# Exploring a minibinder's interface with an anti-sigma factor antagonist

The target is an anti-sigma factor antagonist from Streptomyces.

Target sequence: MSDIPGRSAQSLQVGTTHVVTLSGELDLLAAPALRARLDMLTAGPCPDLVLDLRPVSFVDCSGLGVLCRVRNRVRARHGRLRLVTGSASLRRVLRHAGMAGVFELLPRMPVGVAGPPATDTVDSAVL

Starting binder: MSEEEKRADIEEAEEIHEEFTREAEELIREAGGDREEALRKFSRIHRKHWLRLIESIEDDEVKTEAIHRMIELFGEGLRELLRKVA

Modelled complex:
């Protein structure tokens, strides 16, 4: 549970759905820990994963790679991956990277998983 | 966007790619045994040029091609760095 040193994103299971809220920068330094965690959450059959990217302030090539990896893993296991974004800038980066339509992008948390855990206040302030 | 403005974007994207490559090669050449420090420096170099690309290139087609090229250059540089500081 670490996407930025100090305070980390929250992870929650709602029924069979894993919800991971990420914050800060998805970059080269954050990618290994996030990849390992998402690998664990998608190891079983038919994984159901929601990534809440609304608190994310920056995504680079490494961050994009992690997103592609988890999508490929979920697809191979006949699961479902949803990304929650409120940022036009992230959506533009995905479009220009040739990844438009590759992800199920949602502007808000899906119904039934919407009991959002409190994000750590410190991580939110760092954003 | 005029043809001249698109050509200026192409030239700027090429300059960004060249500068990233040059800085990454210098880092790799100078990398010592401190893997975490090397990765931190590489991340900083990448962030600088990634942001320049995202923020300064205006033509959608040029930006798309430039981002794809940067993804390739990043991967090449990272693989070489990791081989050196493994």
């Amino acid at each position: 549970m670490s996407d930025i040193p100090g305070r980390s994103a929250q992870s929650l299971q709602v029924g069979t759905t894993h919800v991971v809220t990420l914050s800060g920068e998805l970059d080269l330094l954050a990618a290994p820990a996030l990849r390992a965690r998402l690998d664990m959450l998608t190891a079983g059959p038919c994984p159901d994963l929601v990534l809440d990217l609304r608190p994310v302030s920056f995504v680079d090539c490494s961050g994009l790679g992690v997103l592609c990896r988890v999508r490929n893993r979920v697809r191979a296991r006949h699961g479902r991956l949803r990304l929650v974004t409120g940022s036009a800038s992230l959506r533009r980066v995905l479009r220009h990277a040739g990844m438009a339509g590759v992800f199920e992008l949602l502007p808000r948390m899906p119904v039934g998983v919407a009991g959002p855990p409190a994000t750590d206040t410190v991580d939110s302030a760092v954003l | 966007m005029s043809e001249e403005e698109k050509r200026a974007d192409i030239e700027e994207a090429e300059e960004i790619h060249e500068e990233f490559t040059r800085e990454a090669e210098e880092l790799i050449r100078e990398a010592g045994g401190d893997r975490e420090e090397a990765l931190r420096k590489f991340s900083r170099i990448h962030r600088k040029h990634w942001l320049r690309l995202i923020e300064s290139i205006e033509d959608d087609e040029v930006k798309t091609e430039a981002i794809h090229r940067m993804i390739e250059l990043f991967g090449e540089g990272l693989r070489e760095l990791l081989r050196k500081v493994a």

All structures and effects described here are predicted by computation, and none has been checked in the laboratory.

## Helix 2 and the target's Phe58 to Cys61 stretch

What happens with glutamate in place of the binder's Arg47? The replacement is predicted to be very harmful. In the starting design, our first baseline, arginine forms a salt bridge with target Glu25 and rests against target Phe58. The mutant has no reliable docked arrangement, plausibly because attraction to Glu25 becomes repulsion.

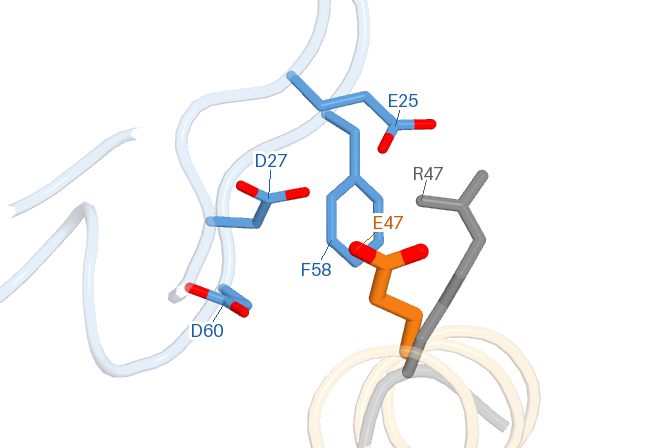
Glutamate (orange) in place of binder Arg47 (gray), with target Glu25, Asp27, Phe58 and Asp60 (blue). Each close-up shows one of several predicted models, with close polar atoms joined by dashes; the text follows the consensus of the predictions, so the two can differ.

How does phenylalanine fare in place of the binder's His46? It underperforms badly in silico. Histidine lies against target Asp60 and Cys61, whereas the mutant cannot be placed with confidence. A larger, nonpolar ring may suit this partly polar spot poorly.

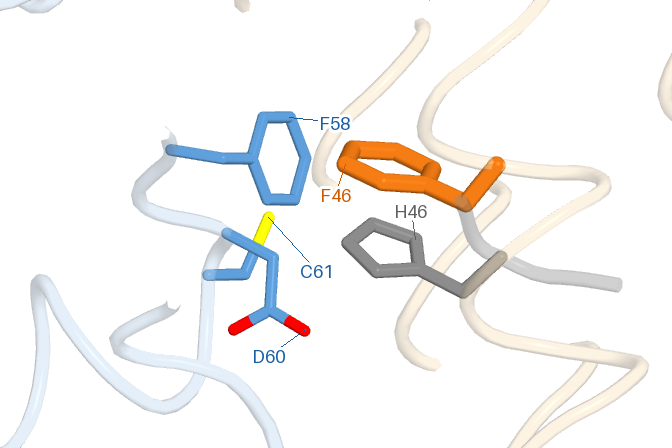
Phenylalanine in place of binder His46, with target Phe58, Asp60 and Cys61.

What about glutamine in place of the same histidine? This is predicted to impair binding severely. No dependable complex emerges, although glutamine is polar and can form hydrogen bonds. Polarity alone seems insufficient beside target Asp60 and Cys61.

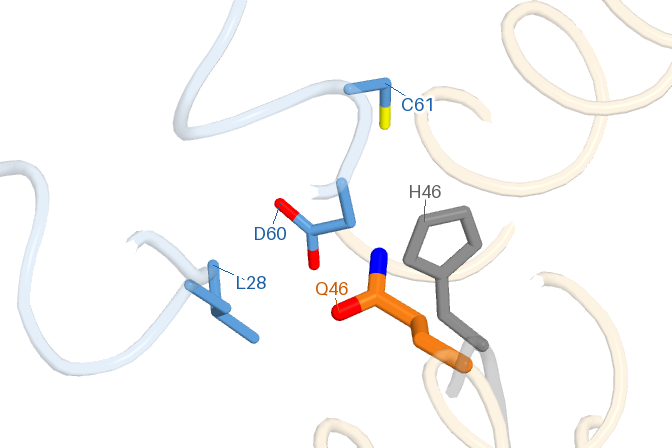
Glutamine in place of binder His46, with target Leu28, Asp60 and Cys61.

## Helix 3, facing target Ser62 and His96

What does tyrosine do in place of the binder's Phe74? The modelled interface improves, and this mutant becomes the baseline. Tyrosine keeps the ring's contacts with target Cys61 and Ser62 and adds a hydrogen bond to Ser62. The gain probably comes from giving the serine a polar partner without sacrificing packing.

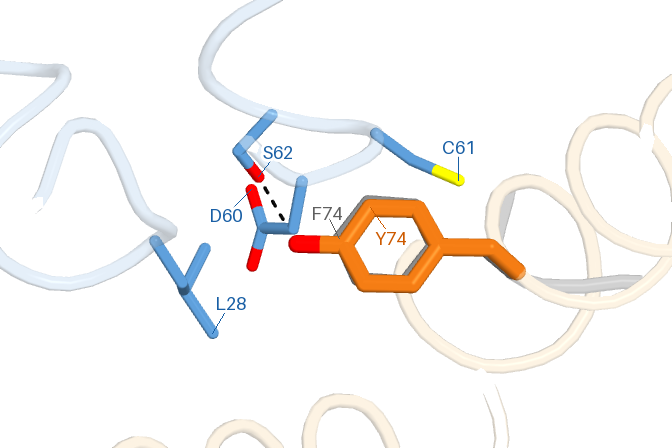
Tyrosine in place of binder Phe74, with target Cys61 and Ser62.

How does leucine behave in place of the binder's Thr64? It is predicted to diminish binding sharply. Threonine hydrogen-bonds to target His96, while the mutant finds no convincing position on the target. Leucine may be too bulky or too hydrophobic for this site.

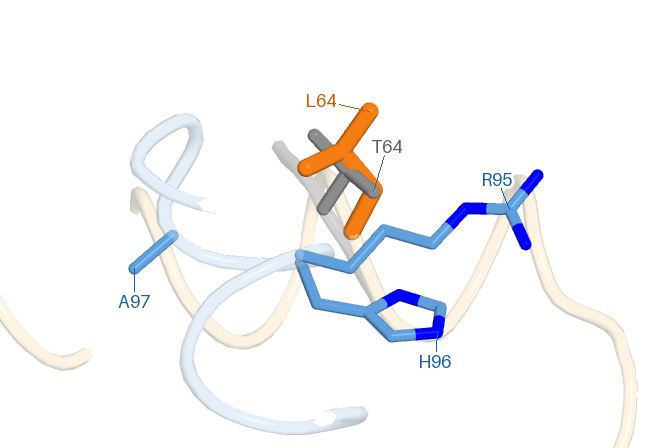
Leucine in place of binder Thr64, with target Arg95, His96 and Ala97.

What follows from phenylalanine in place of the binder's Lys63? The replacement is predicted to boost binding, and it joins Tyr74 in the baseline. Lysine touches only target His96, whereas the ring also reaches target Arg92 and Val93. An arginine's stem, a valine and a histidine ring together plausibly make a good seat for an aromatic group.

The surroundings adjust too. The backbones of binder Ile57 and Glu58 gain hydrogen bonds to target Arg92, and the binder's Asp60 moves its salt bridge from target Arg95 to Arg92. Meanwhile, binder Ile67 and His68 lose their packing against target His96 and Ala97, respectively.

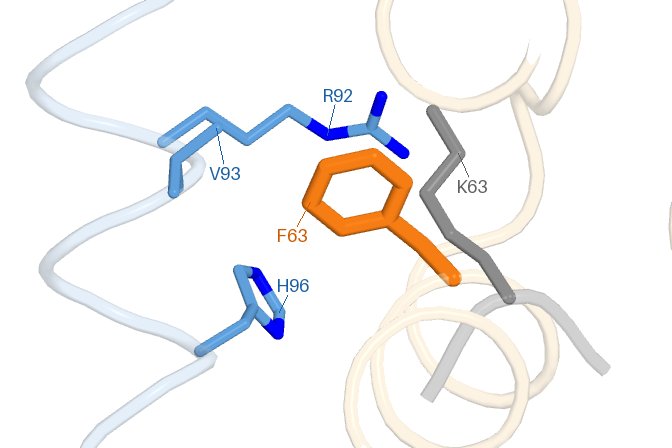
Phenylalanine in place of binder Lys63, with target Arg92, Val93 and His96.

## Beside the backbone of target Cys61

How does asparagine compare in place of the binder's His46? The modelled interface deteriorates. In the current baseline, histidine sits against target Asp60 and Cys61 and also hydrogen-bonds to the Cys61 backbone. Asparagine only grazes both residues, so it is probably too short.

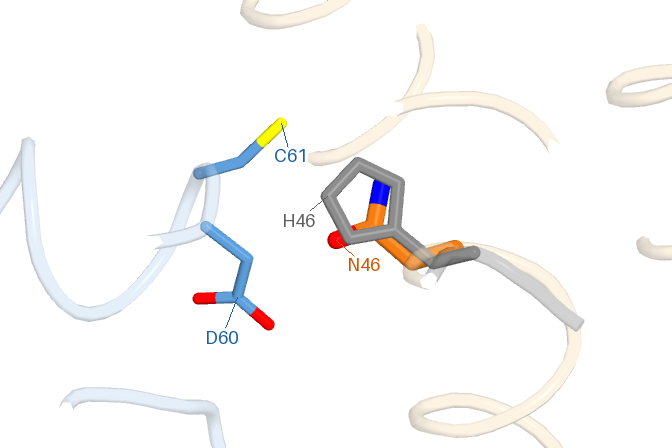
Asparagine in place of binder His46, with target Asp60 and Cys61.

And leucine in place of His46? This mutant underperforms the baseline in silico. Leucine retains contact with target Asp60 and Cys61, but its side chain cannot make the hydrogen bond. Filling the space appears to be only part of histidine's job.

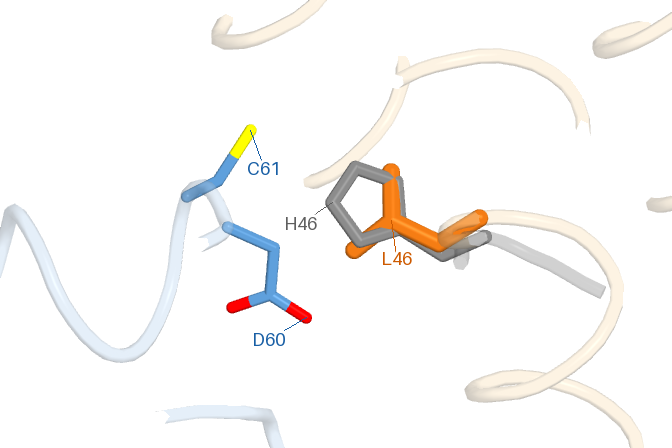
Leucine in place of binder His46, with target Asp60 and Cys61.

## Polar contacts with target Arg92, His96 and Glu25

What changes with glutamate in place of the binder's Asp60? The replacement is predicted to be harmless, with no real gain, so aspartate stays. Both acids form a salt bridge with target Arg92, and packing against target His96 gives way to a hydrogen bond. A new hydrogen bond does not always bring an advantage.

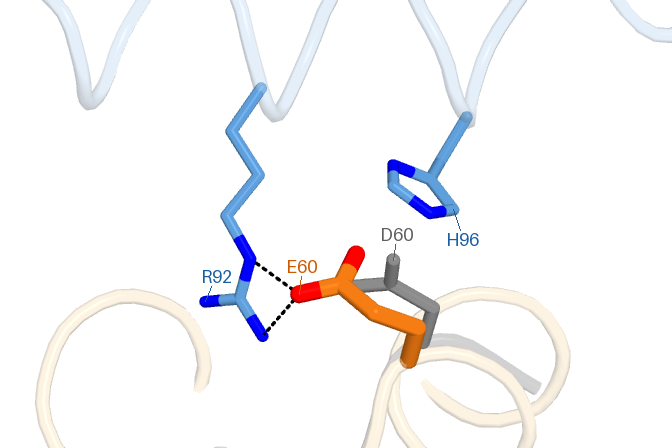
Glutamate in place of binder Asp60, with target Arg92 and His96.

How does serine fare in place of the binder's Thr64? It performs about like the baseline in silico and is not kept. Serine still touches target His96, but without threonine's hydrogen bond. That bond therefore looks dispensable, which suggests that leucine's trouble lies in its size or greasiness.

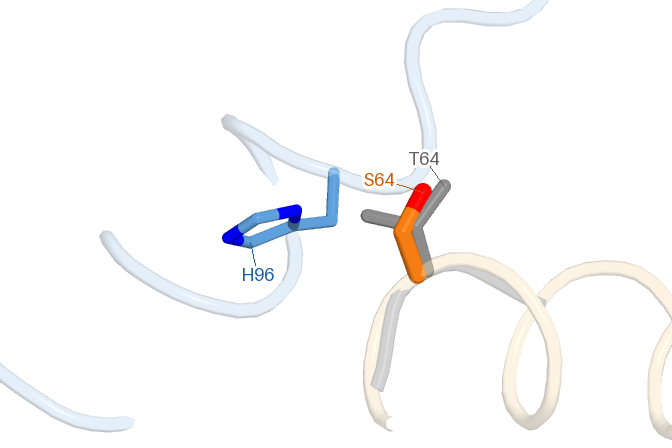
Serine in place of binder Thr64, with target His96.

What does lysine do in place of the binder's Arg47? Predicted binding is essentially unchanged, and arginine remains. Lysine preserves the salt bridge to target Glu25 and the contact with target Phe58. Set beside the glutamate mutant, this points to positive charge on a long side chain as the useful feature.

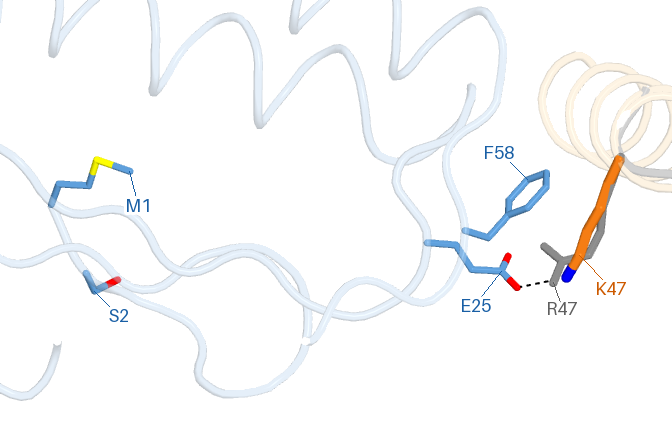
Lysine in place of binder Arg47, with target Glu25 and Phe58.

What comes of glycine in place of Glu58, in the binder's loop? The modelled interface holds steady, and the baseline stands. The hydrogen bond to target Arg92 comes from the backbone, so glycine supplies it too, which likely explains the tolerance.

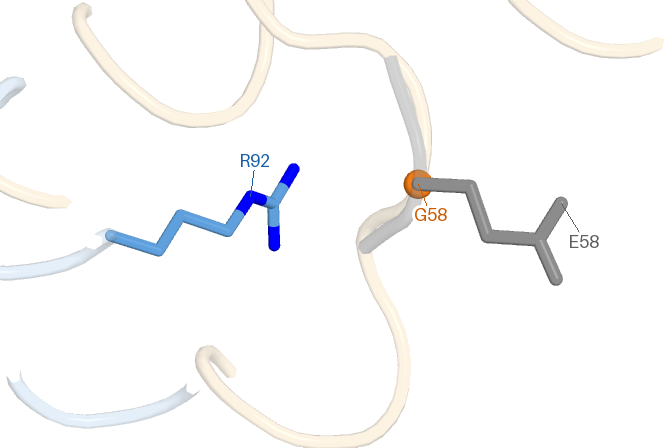
Glycine in place of binder Glu58, with target Arg92.

## Around target Cys61 and Leu64

How does methionine perform in place of Ile71, on the binder's helix 3? It is predicted to be harmless but no better, and is not carried forward. Isoleucine meets target Cys61; methionine also reaches target Leu64, and binder His68 regains contact with target Ala97. Either hydrophobic side chain seems adequate.

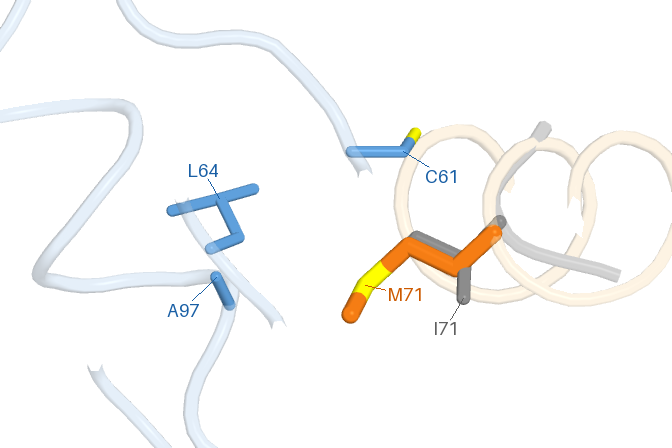
Methionine in place of binder Ile71, with target Cys61, Leu64 and Ala97.

With Phe63 and Tyr74 now present, what does phenylalanine do in place of the binder's His46? The modelled interface deteriorates greatly. The ring contacts target Phe58 as well as Asp60 and Cys61, but the backbone hydrogen bond disappears. Binder Trp50 loses touch with target Asp60 and Leu64, as does binder His68 with target Met99. The bigger ring may unsettle the surrounding fit.

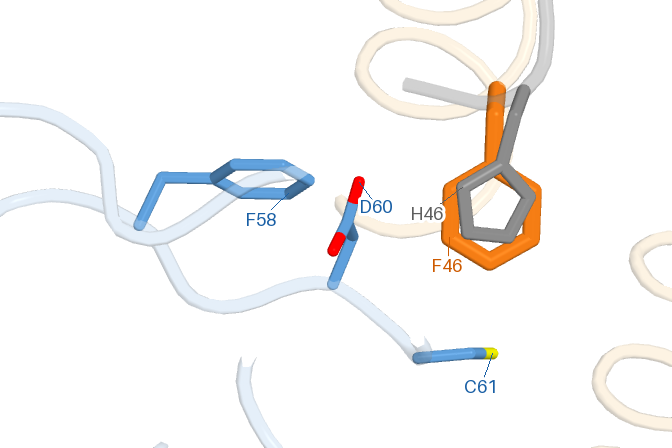
Phenylalanine in place of binder His46, with target Phe58, Asp60 and Cys61.

## The flanks, at target Arg92 and Leu28

What happens with serine in place of the binder's Asp60? In silico the mutant roughly matches the baseline, which is retained. Serine gives up the salt bridge to target Arg92 and only brushes target His96. The bridge apparently contributes little, as is common for charge pairs exposed to water.

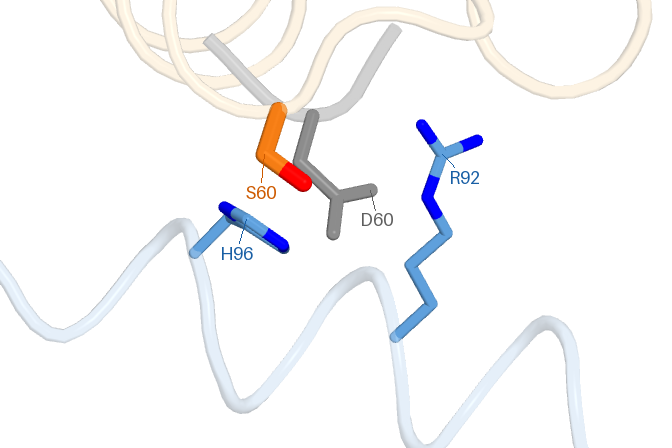
Serine in place of binder Asp60, with target Arg92 and His96.

What about aspartate in place of Phe42, on the binder's helix 2? It is predicted to be very harmful. Both side chains scarcely reach target Leu28, so their direct contacts do not explain this. Elsewhere, binder His68 trades target Met99 for Ala97, and binder Tyr74 loses its packing against target Ser62. Phenylalanine may be supporting the binder's own fold.

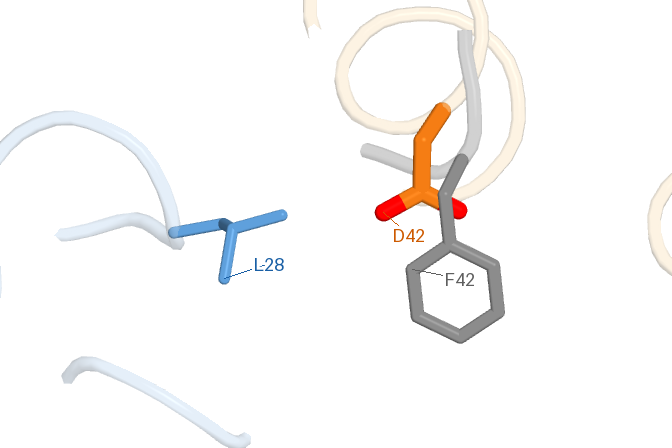
Aspartate in place of binder Phe42, with target Leu28.

## From target Val93 across to Phe58

How does aspartate fare in place of Ile54, also on the binder's helix 2? The replacement is predicted to impair binding. Isoleucine's contact with target Val93 is exchanged for a hydrogen bond to target Ser89, which presumably cannot repay the lost hydrophobic packing.

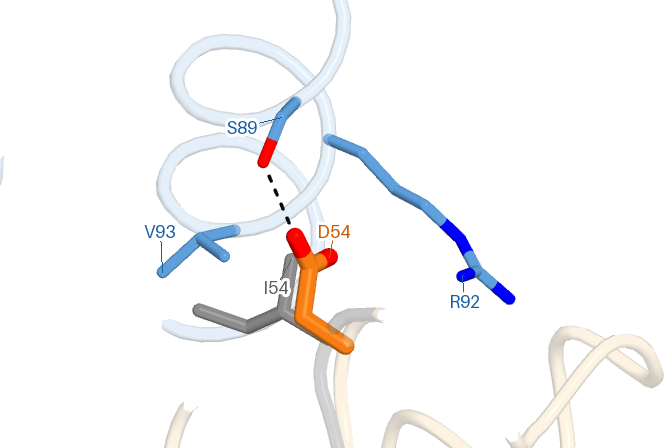
Aspartate in place of binder Ile54, with target Ser89, Arg92 and Val93.

What does aspartate do in place of the binder's Phe63? This mutant underperforms by a wide margin in silico. Phenylalanine spans target Arg92, Val93 and His96, but with aspartate no trustworthy bound structure appears. Despite the nearby arginine, the patch seems to favor nonpolar surface over a short acid.

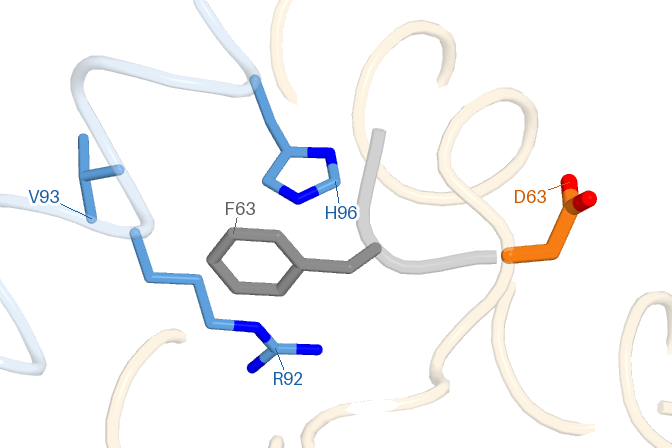
Aspartate in place of binder Phe63, overlaid on the earlier design's pose, with target Arg92, Val93 and His96.

How does tryptophan behave in place of the binder's His46? It is predicted to diminish binding greatly. Tryptophan touches target Phe58 and Cys61 but lacks histidine's contact with target Asp60 and its hydrogen bond. Although binder Tyr74 now reaches target Asp60, binder Trp50 loses its hydrogen bond to the target's Val59 backbone and its contacts with target Asp60 and Cys61. Crowding of Trp50 is a plausible cause.

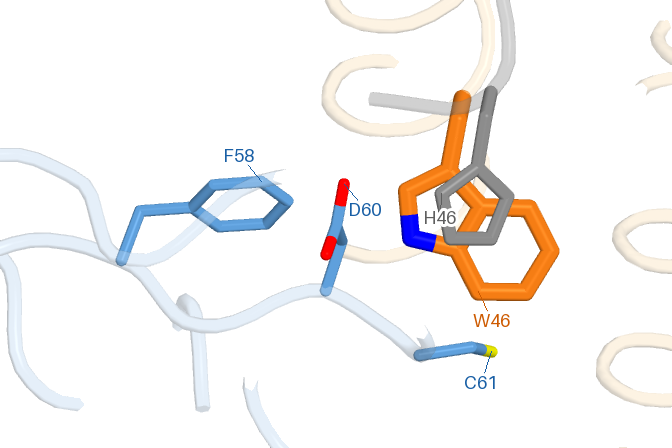
Tryptophan in place of binder His46, with target Phe58, Asp60 and Cys61.

## The whole interface

The best design carries phenylalanine in place of Lys63 and tyrosine in place of Phe74, and it far outperforms the starting binder in silico.

Its sequence: MSEEEKRADIEEAEEIHEEFTREAEELIREAGGDREEALRKFSRIHRKHWLRLIESIEDDEVFTEAIHRMIELYGEGLRELLRKVA

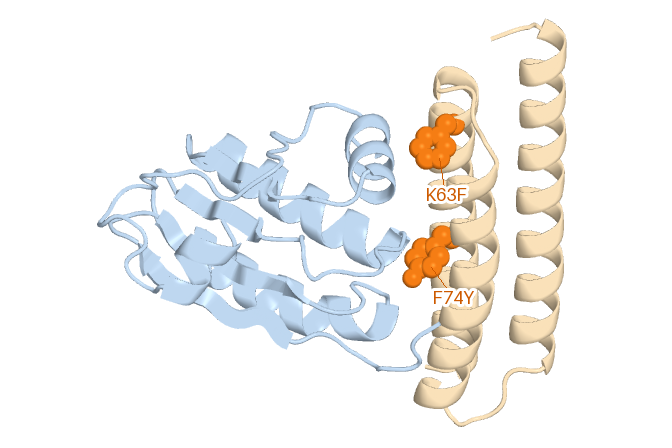
The final complex, with the target pale blue, the binder pale orange, and binder Phe63 and Tyr74 as orange spheres.

On the binder's helix 2, the predictions favor histidine at 46 against target Asp60 and Cys61, probably for its combination of compact shape and hydrogen bonding. They also favor a positive charge at 47 for target Glu25, a hydrophobic residue at 54 for target Val93, and keeping Phe42. Binder Trp50 lies across target Phe58 to Cys61, Leu64 and Val93 and looks central, though no mutant tests it directly.

On helix 3, they favor an aromatic ring at 63 against target Arg92, Val93 and His96, a small polar residue at 64, and tyrosine at 74 for target Ser62. Isoleucine and methionine both serve at 71, and binder positions 58 and 60 tolerate the replacements tried. The predictions argue against acids at binder positions 42, 47, 54 and 63, leucine at 64, and every tested substitute for His46.